# Design review: a minibinder for an archaeal BFD-like protein

The target is a BFD-like [2Fe-2S]-binding domain-containing protein from Archaea.

Target sequence: MTSKVKVNMRLCGKTHHIAVDMMEDGTFSCKIDSDCVNVQEFSEGLEKITLVDLTDKAKSGIVDRYCNCRMSANCLAPAGVISAGWMEAGMISRNNARRNKTNDVEFVVD

Starting binder: PREFFEKNLEVDPDAAFELFEKLAPRMDKVLADFERKTGRKPTKKPTVPLMEKLLDANADEMNEVFGDNDHDFNLFRQQFVKFFLLR

Folding the sequences together gives this model.
């Protein structure tokens, strides 16, 4: 079964479609369909990720890719990968995800 | 998991740990039943839906401990998942 999230970057206008599948050995394969070249580059290191990559920020290969790609520090794609991976691993309840739909970052401007 | 619950939960950490200790053997039985029916030990992939079904089936006991505290419910769930997927 595949867990999917969509990342809508309103300020830059890019959309990232993230799909994560758990393999039989408990590793995860992540694919990102994005109209952003830098996010596409980010995704190239994510074909095999582990539960440690999803849960231990200090040892995470996902965090490492984020730090070493040209993607903007403001991009939410890394959080999208982790969110889809958590849902695929069962750490996010599918009922809660369905009910709430999104976690968001909302700008508060006078 | 007891130390994690004591440090991180707003709800009663002893109640959460007692629930964990109650549900973990039930999950082991689910995995043993899977092995008996299929003839082989479950890999990690089929373990996830089995664990989700177990947690859903025990929603009333979860609500007694966590109530409306979704934050603590999610932390408990994360620990339970990690226990079975990282062993």
């Amino acid at each position: 079964m595949t867990s999917k999230v969509k990342v809508n970057m309103r300020l830059c206008g890019k959309t990232h479609h993230i799909a994560v599948d758990m393999m039989e050995d408990g590793t995860f394969s992540c694919k990102i369909d994005s109209d952003c070249v830098n996010v596409q580059e980010f995704s190239e290191g994510l074909e095999k990720i582990t539960l440690v990559d999803l849960t231990d920020k200090a040892k995470s290969g996902i965090v490492d890719r984020y730090c070493n790609c040209r993607m903007s520090a403001n991009c939410l794609a890394p959080a999208g990968v982790i969110s889809a991976g958590w849902m695929e691993a069962g750490m996010i309840s599918r009922n809660n995800a369905r009910r709430n739909k999104t976690n968001d970052v909302e700008f508060v401007v006078d | 998991p007891r130390e994690f619950f004591e440090k991180n939960l707003e709800v009663d950490p002893d109640a959460a740990f007692e629930l964990f200790e109650k549900l973990a053997p039930r999950m082991d039985k689910v995995l043993a039943d899977f092995e008996r029916k299929t003839g082989r030990k479950p890999t990690k992939k089929p373990t996830v839906p089995l664990m989700e079904k177990l947690l859903d089936a025990n929603a009333d006991e979860m609500n007694e401990v966590f109530g409306d505290n979704d934050h603590d419910f999610n932390l408990f769930r994360q620990q339970f998942v990690k226990f079975f997927l990282l062993r």

All structures and outcomes here are computed predictions, and none has been tested by experiment.

## P49R

Changing P49 to arginine in the binder's helix 3 gives a predicted gain. The proline has no steady partner, whereas R49 forms a salt bridge with target E88 and hydrogen bonds to its backbone, despite the like charge of target R94 nearby. Binder K45 also gains salt bridges to target D21 and E88, while binder T43 loses its hydrogen bonds to target E24. The new polar contacts probably help, as may removing a proline from a helix. This candidate becomes the working design.

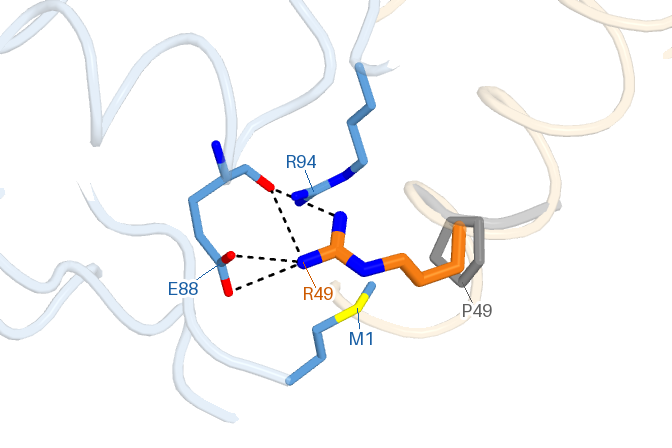
P49R beside target M1, E88 and R94, with the old side chain gray, the new one orange and target residues blue. These views use one predicted model apiece and draw its polar contacts as dashes; the discussion ignores those that don't recur across predictions.

## Q78D

Q78D, in helix 4, is predicted to destabilize the complex severely. The glutamine rests against target T55 and M91, but with aspartate the binder cannot be placed reliably. A shorter, charged side chain may be costly to bury beside methionine.

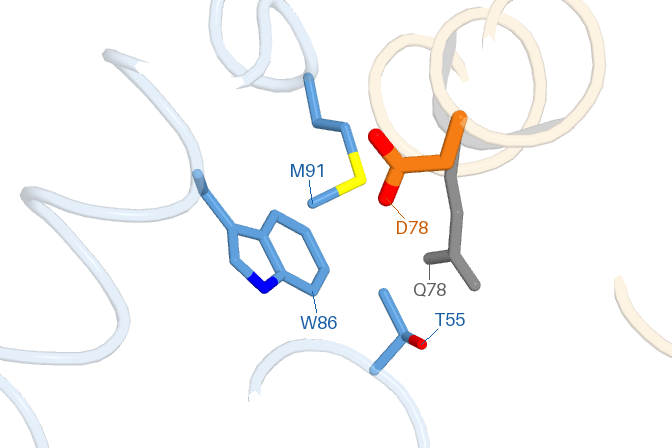
Q78D overlaid on the earlier design's pose, with target T55, W86 and M91.

## R77L

Leucine in place of R77, in helix 4, brings a predicted loss. The arginine lies against target M91 and S93 and hydrogen bonds to the backbone of target G90. Leucine keeps the packing but cannot make that bond, which is the likely cost. R77 stays.

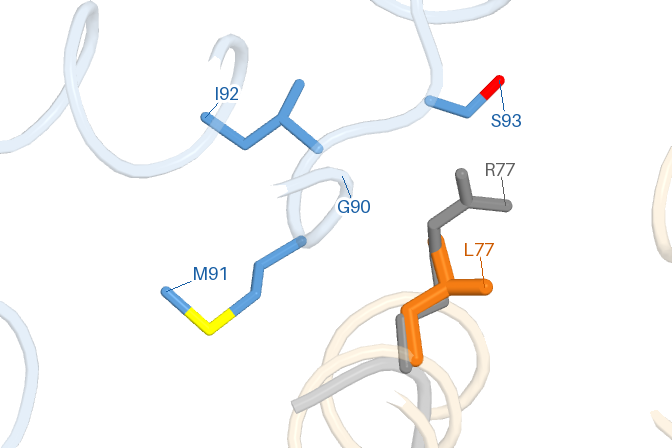
R77L with target G90, M91, I92 and S93.

## L86Y

L86Y, in the loop at the binder's C-terminus, leaves predicted stability about the same. Tyrosine preserves the contact with target L51 and reaches target G26, touching it and bonding to its backbone. Elsewhere, binder R49 loses its hydrogen bond to target E88, so the effects may cancel. The change is not kept.

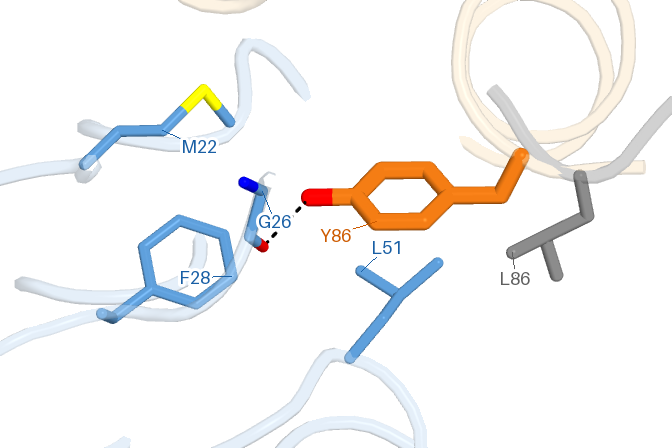
L86Y among target M22, G26, F28 and L51.

## D70L

In helix 4, D70L is predicted to stabilize the complex. Aspartate and leucine both only graze target N96 and N100, so the contacts do not explain the gain. Shedding a charge or improving helix propensity might contribute. L70 joins R49 in the working design.

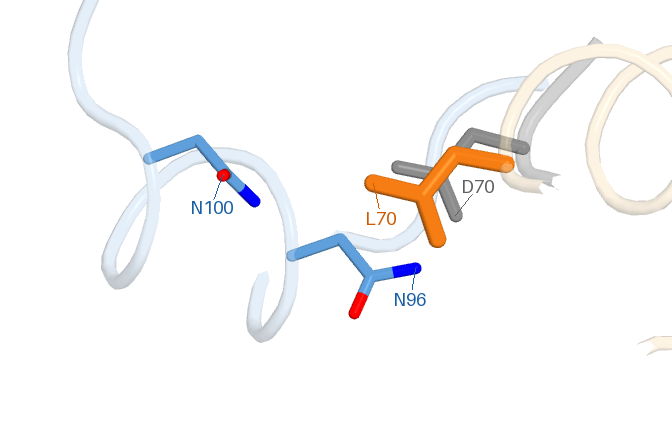
D70L near target N96 and N100.

## V48A

Trimming V48 to alanine in helix 3 results in a predicted loss. Valine touches both M22 and A89 on the target, while alanine reaches only M22. The branched side chain seems to fill a small hydrophobic patch that a methyl group cannot span. The working design retains valine.

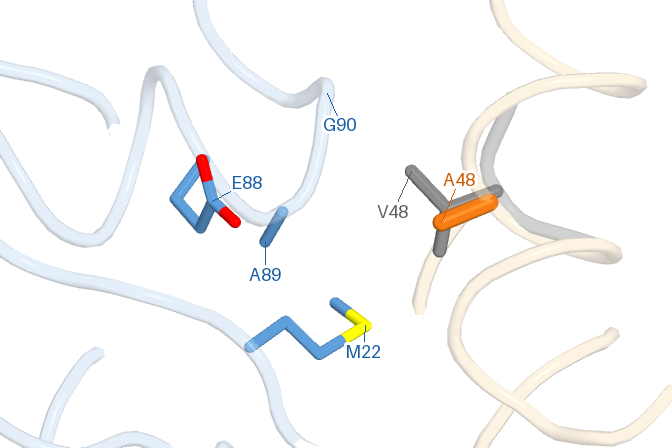
V48A with target M22, E88, A89 and G90.

## R77K

The R77K candidate shows a large predicted loss and is set aside. Lysine still meets target M91, but the bond to target G90 and the contact with S93 disappear, as does a salt bridge between binder E52 and target R94. Positive charge alone is apparently insufficient, which points to the reach and hydrogen bonding geometry of arginine's guanidinium group.

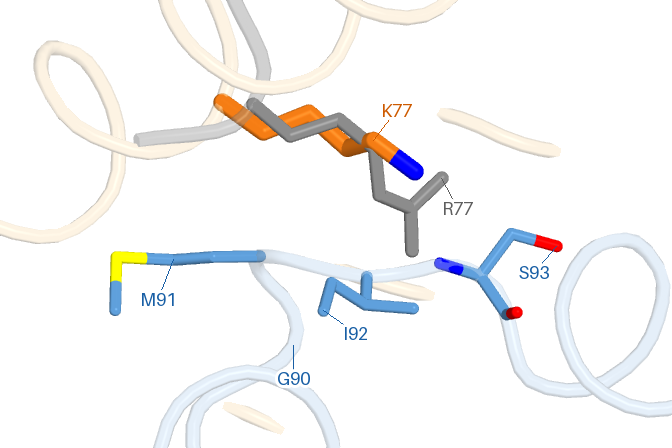
R77K alongside target G90, M91, I92 and S93.

## R49L

Replacing the binder's R49 with leucine is predicted to destabilize the complex. Leucine settles against target M1 and gives up both the salt bridge and the backbone bond to target E88. Since leucine suits a helix well, this suggests that arginine offers more than relief from proline. R49 remains.

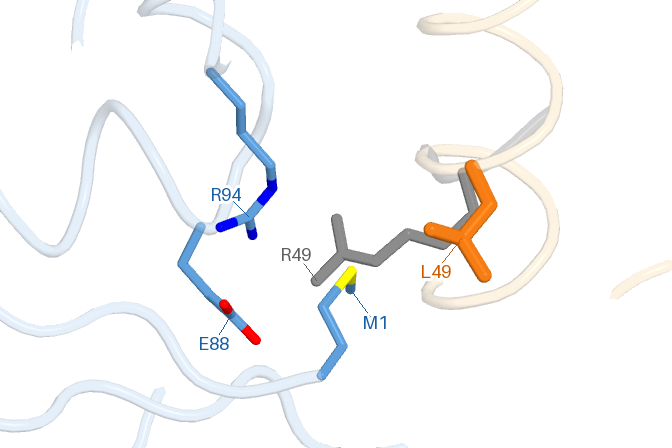
R49L with target M1, E88 and R94.

## L70G

L70G makes no appreciable difference to predicted stability. Leucine's glancing contact with target N96 and N100 is gone, and glycine finds no steady partner. The earlier gain here therefore seems to come from removing aspartate more than from adding leucine. The working design keeps L70.

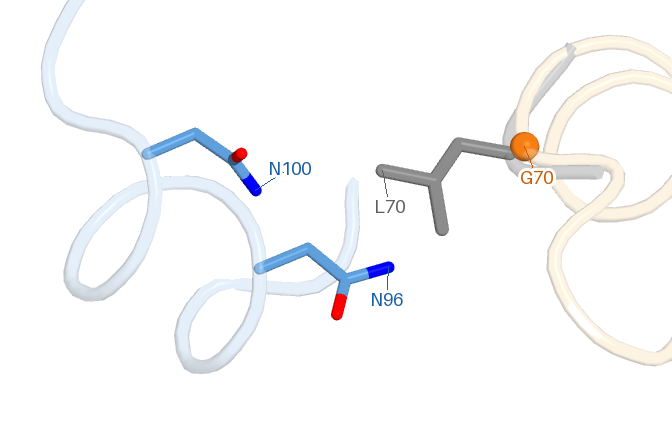
L70G near target N96 and N100.

## R77H

A predicted loss follows from R77H. Histidine holds on to target M91 but misses S93 and the G90 backbone. Its ring can donate a hydrogen bond, yet is probably too close to the helix to deliver one where arginine does. The candidate is dropped.

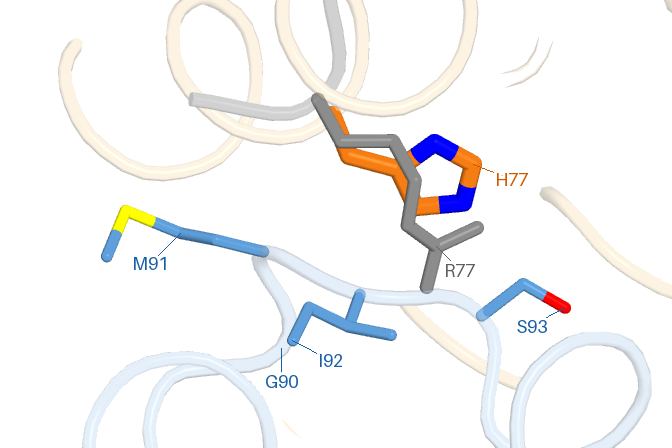
R77H beside target G90, M91, I92 and S93.

## F73E

F73E, in helix 4, yields a large predicted gain. Phenylalanine merely brushes target S93 and N96, whereas glutamate hydrogen bonds to N96. Binder L70 now also rests against target N96, and binder N74 against target I92, although binder K45 loses its salt bridge to target E88. A polar partner for the asparagine plausibly lets this part of the helix sit more snugly. E73 is carried forward.

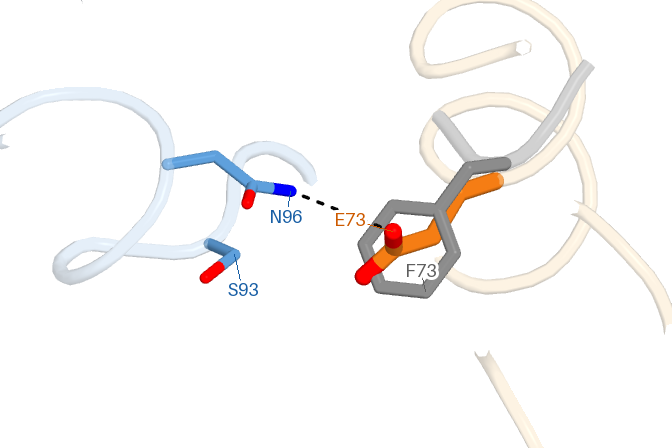
F73E with target S93 and N96.

## N74F

At the next position in helix 4, N74F is predicted to destabilize the complex. Both side chains lie against target W86 and I92, so the contacts offer no clear cause. The rigid ring may be too bulky for the space. N74 is retained.

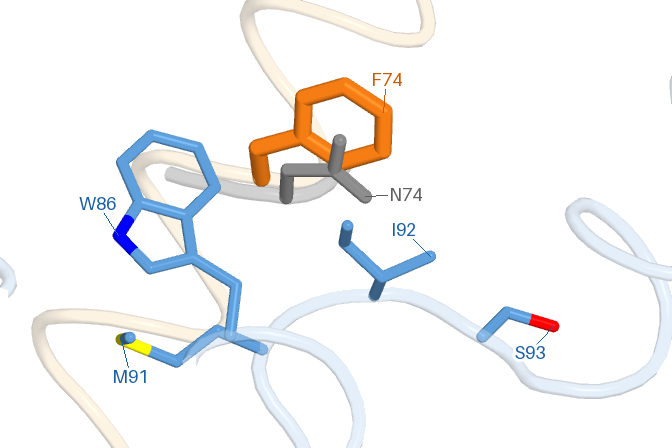
N74F among target W86, M91, I92 and S93.

## R77L with L70 and E73

Made in the current working design, R77L produces a large predicted loss. Leucine again forfeits the bond to target G90, and this time also loses S93, leaving only M91. The steeper penalty may mean that the reseated helix depends more on arginine, which stays in place.

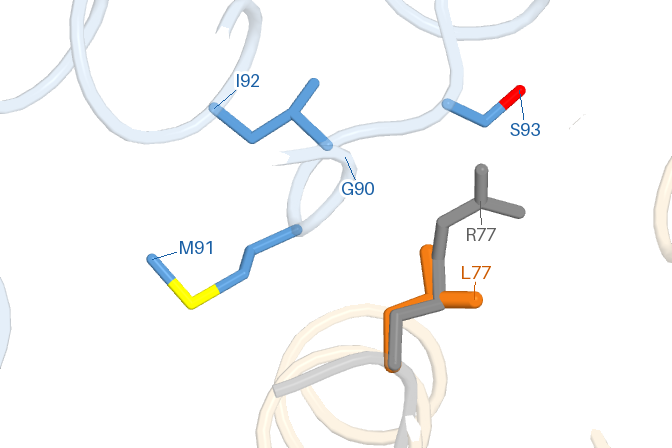
R77L next to target G90, M91, I92 and S93.

## V81W

V81W, in helix 4, is predicted to destabilize the complex strongly. Valine only skims target L51, A89, G90 and M91. Tryptophan presses against target F28, L51 and A89 and bonds to the A89 backbone, but neighboring binder K82 loses its hold on target T55. The indole may wedge the helix out of position despite its added contacts. The change is discarded.

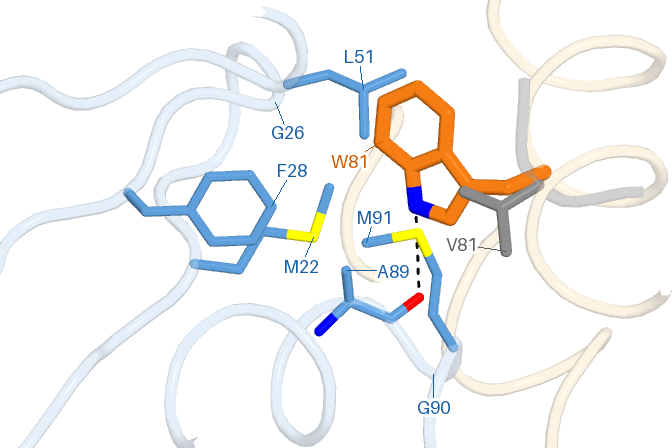
V81W with target residues including F28, L51, A89 and M91.

## K45D

Reversing a charge in helix 3 with K45D gives a predicted gain. Lysine's salt bridge to target D21 goes, while aspartate hydrogen bonds to the backbone of target M1 and stays against M22. Binder T43 and K44 gain packing with target E24, and binder R49 with target M1. This closer fit appears to outweigh the like charge of target E88 nearby. D45 enters the working design.

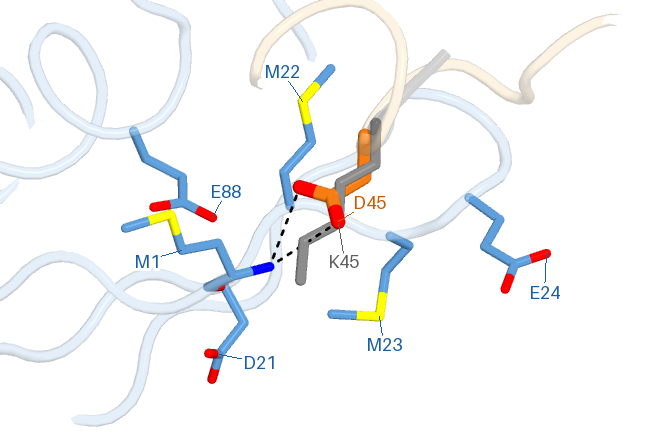
K45D with target M1, D21, M22, M23, E24 and E88.

## R77G

R77G leads to a large predicted loss and is not adopted. With the side chain that engages target G90, M91 and S93 removed, no dependable binding arrangement emerges. Glycine may also loosen helix 4.

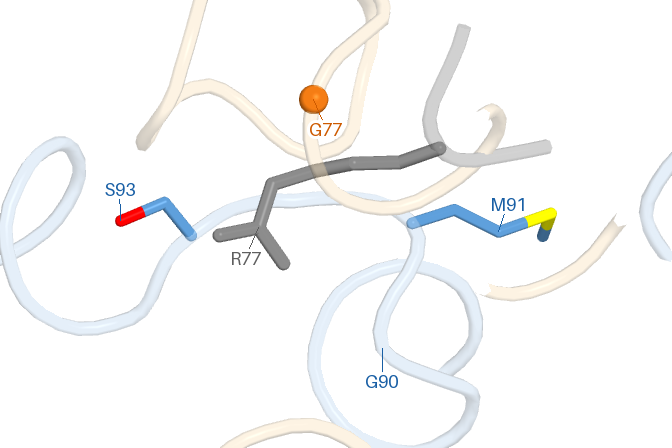
R77G overlaid on the earlier design's pose, with target G90, M91 and S93.

## N74I

The N74I candidate is predicted to be about as stable as the working design. Asparagine here touches target I92, and isoleucine adds target W86 and M91 without evident benefit. The site seems to tolerate a moderate aliphatic group better than an aromatic ring. N74 stays.

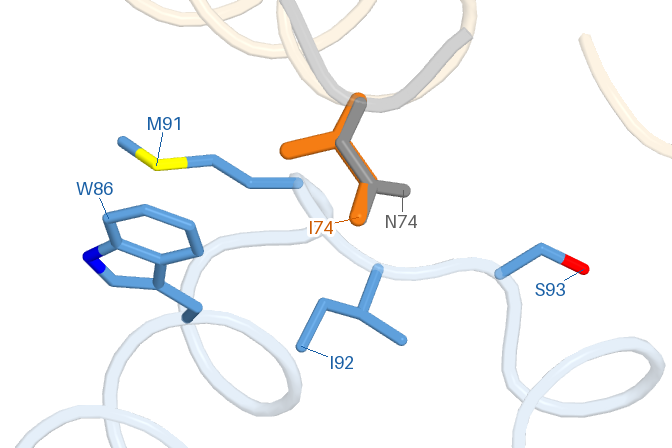
N74I among target W86, M91, I92 and S93.

## The final design

The best design overall combines P49R, D70L, F73E and K45D, for a large predicted gain over the start.

Final binder: PREFFEKNLEVDPDAAFELFEKLAPRMDKVLADFERKTGRKPTKDPTVRLMEKLLDANADEMNEVFGDNLHDENLFRQQFVKFFLLR

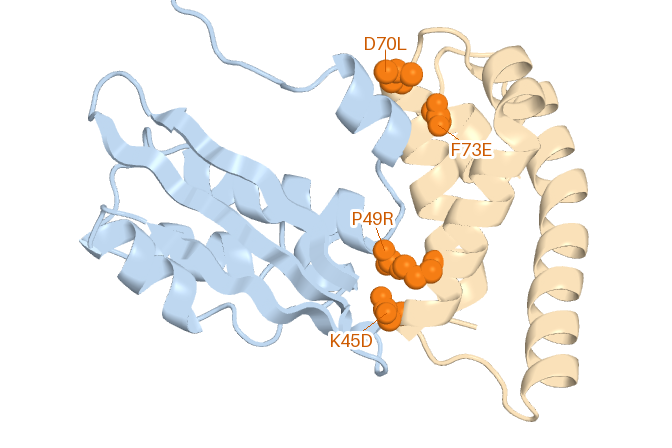
The whole final complex, with the target pale blue, the binder pale orange and side chains that differ from the start as orange spheres.

## What this target wants

The predictions favor a binder whose helices 3 and 4 pair well-placed polar groups with modestly sized hydrophobic ones. On helix 4, arginine at 77 is the clearest preference: it bonds to the target's G90 backbone while lying along M91 and S93, and leucine, lysine, histidine and glycine all fall short. Glutamate is favored at binder position 73, facing target N96, and glutamine over aspartate at 78, facing target T55 and M91.

On helix 3, the predictions favor aspartate at 45 for the target's M1 backbone, valine at 48 to span target M22 and A89, and arginine at 49 for target E88. In the final design R49 keeps its bond to the E88 backbone, though not the salt bridge, and binder E52 pairs with target R94.

The predictions argue against aspartate at binder position 70, phenylalanine at 74 and tryptophan at 81. Isoleucine at 74 and tyrosine at 86 are tolerated but bring no predicted gain, so extra contact alone is a poor reason to enlarge a side chain against this target.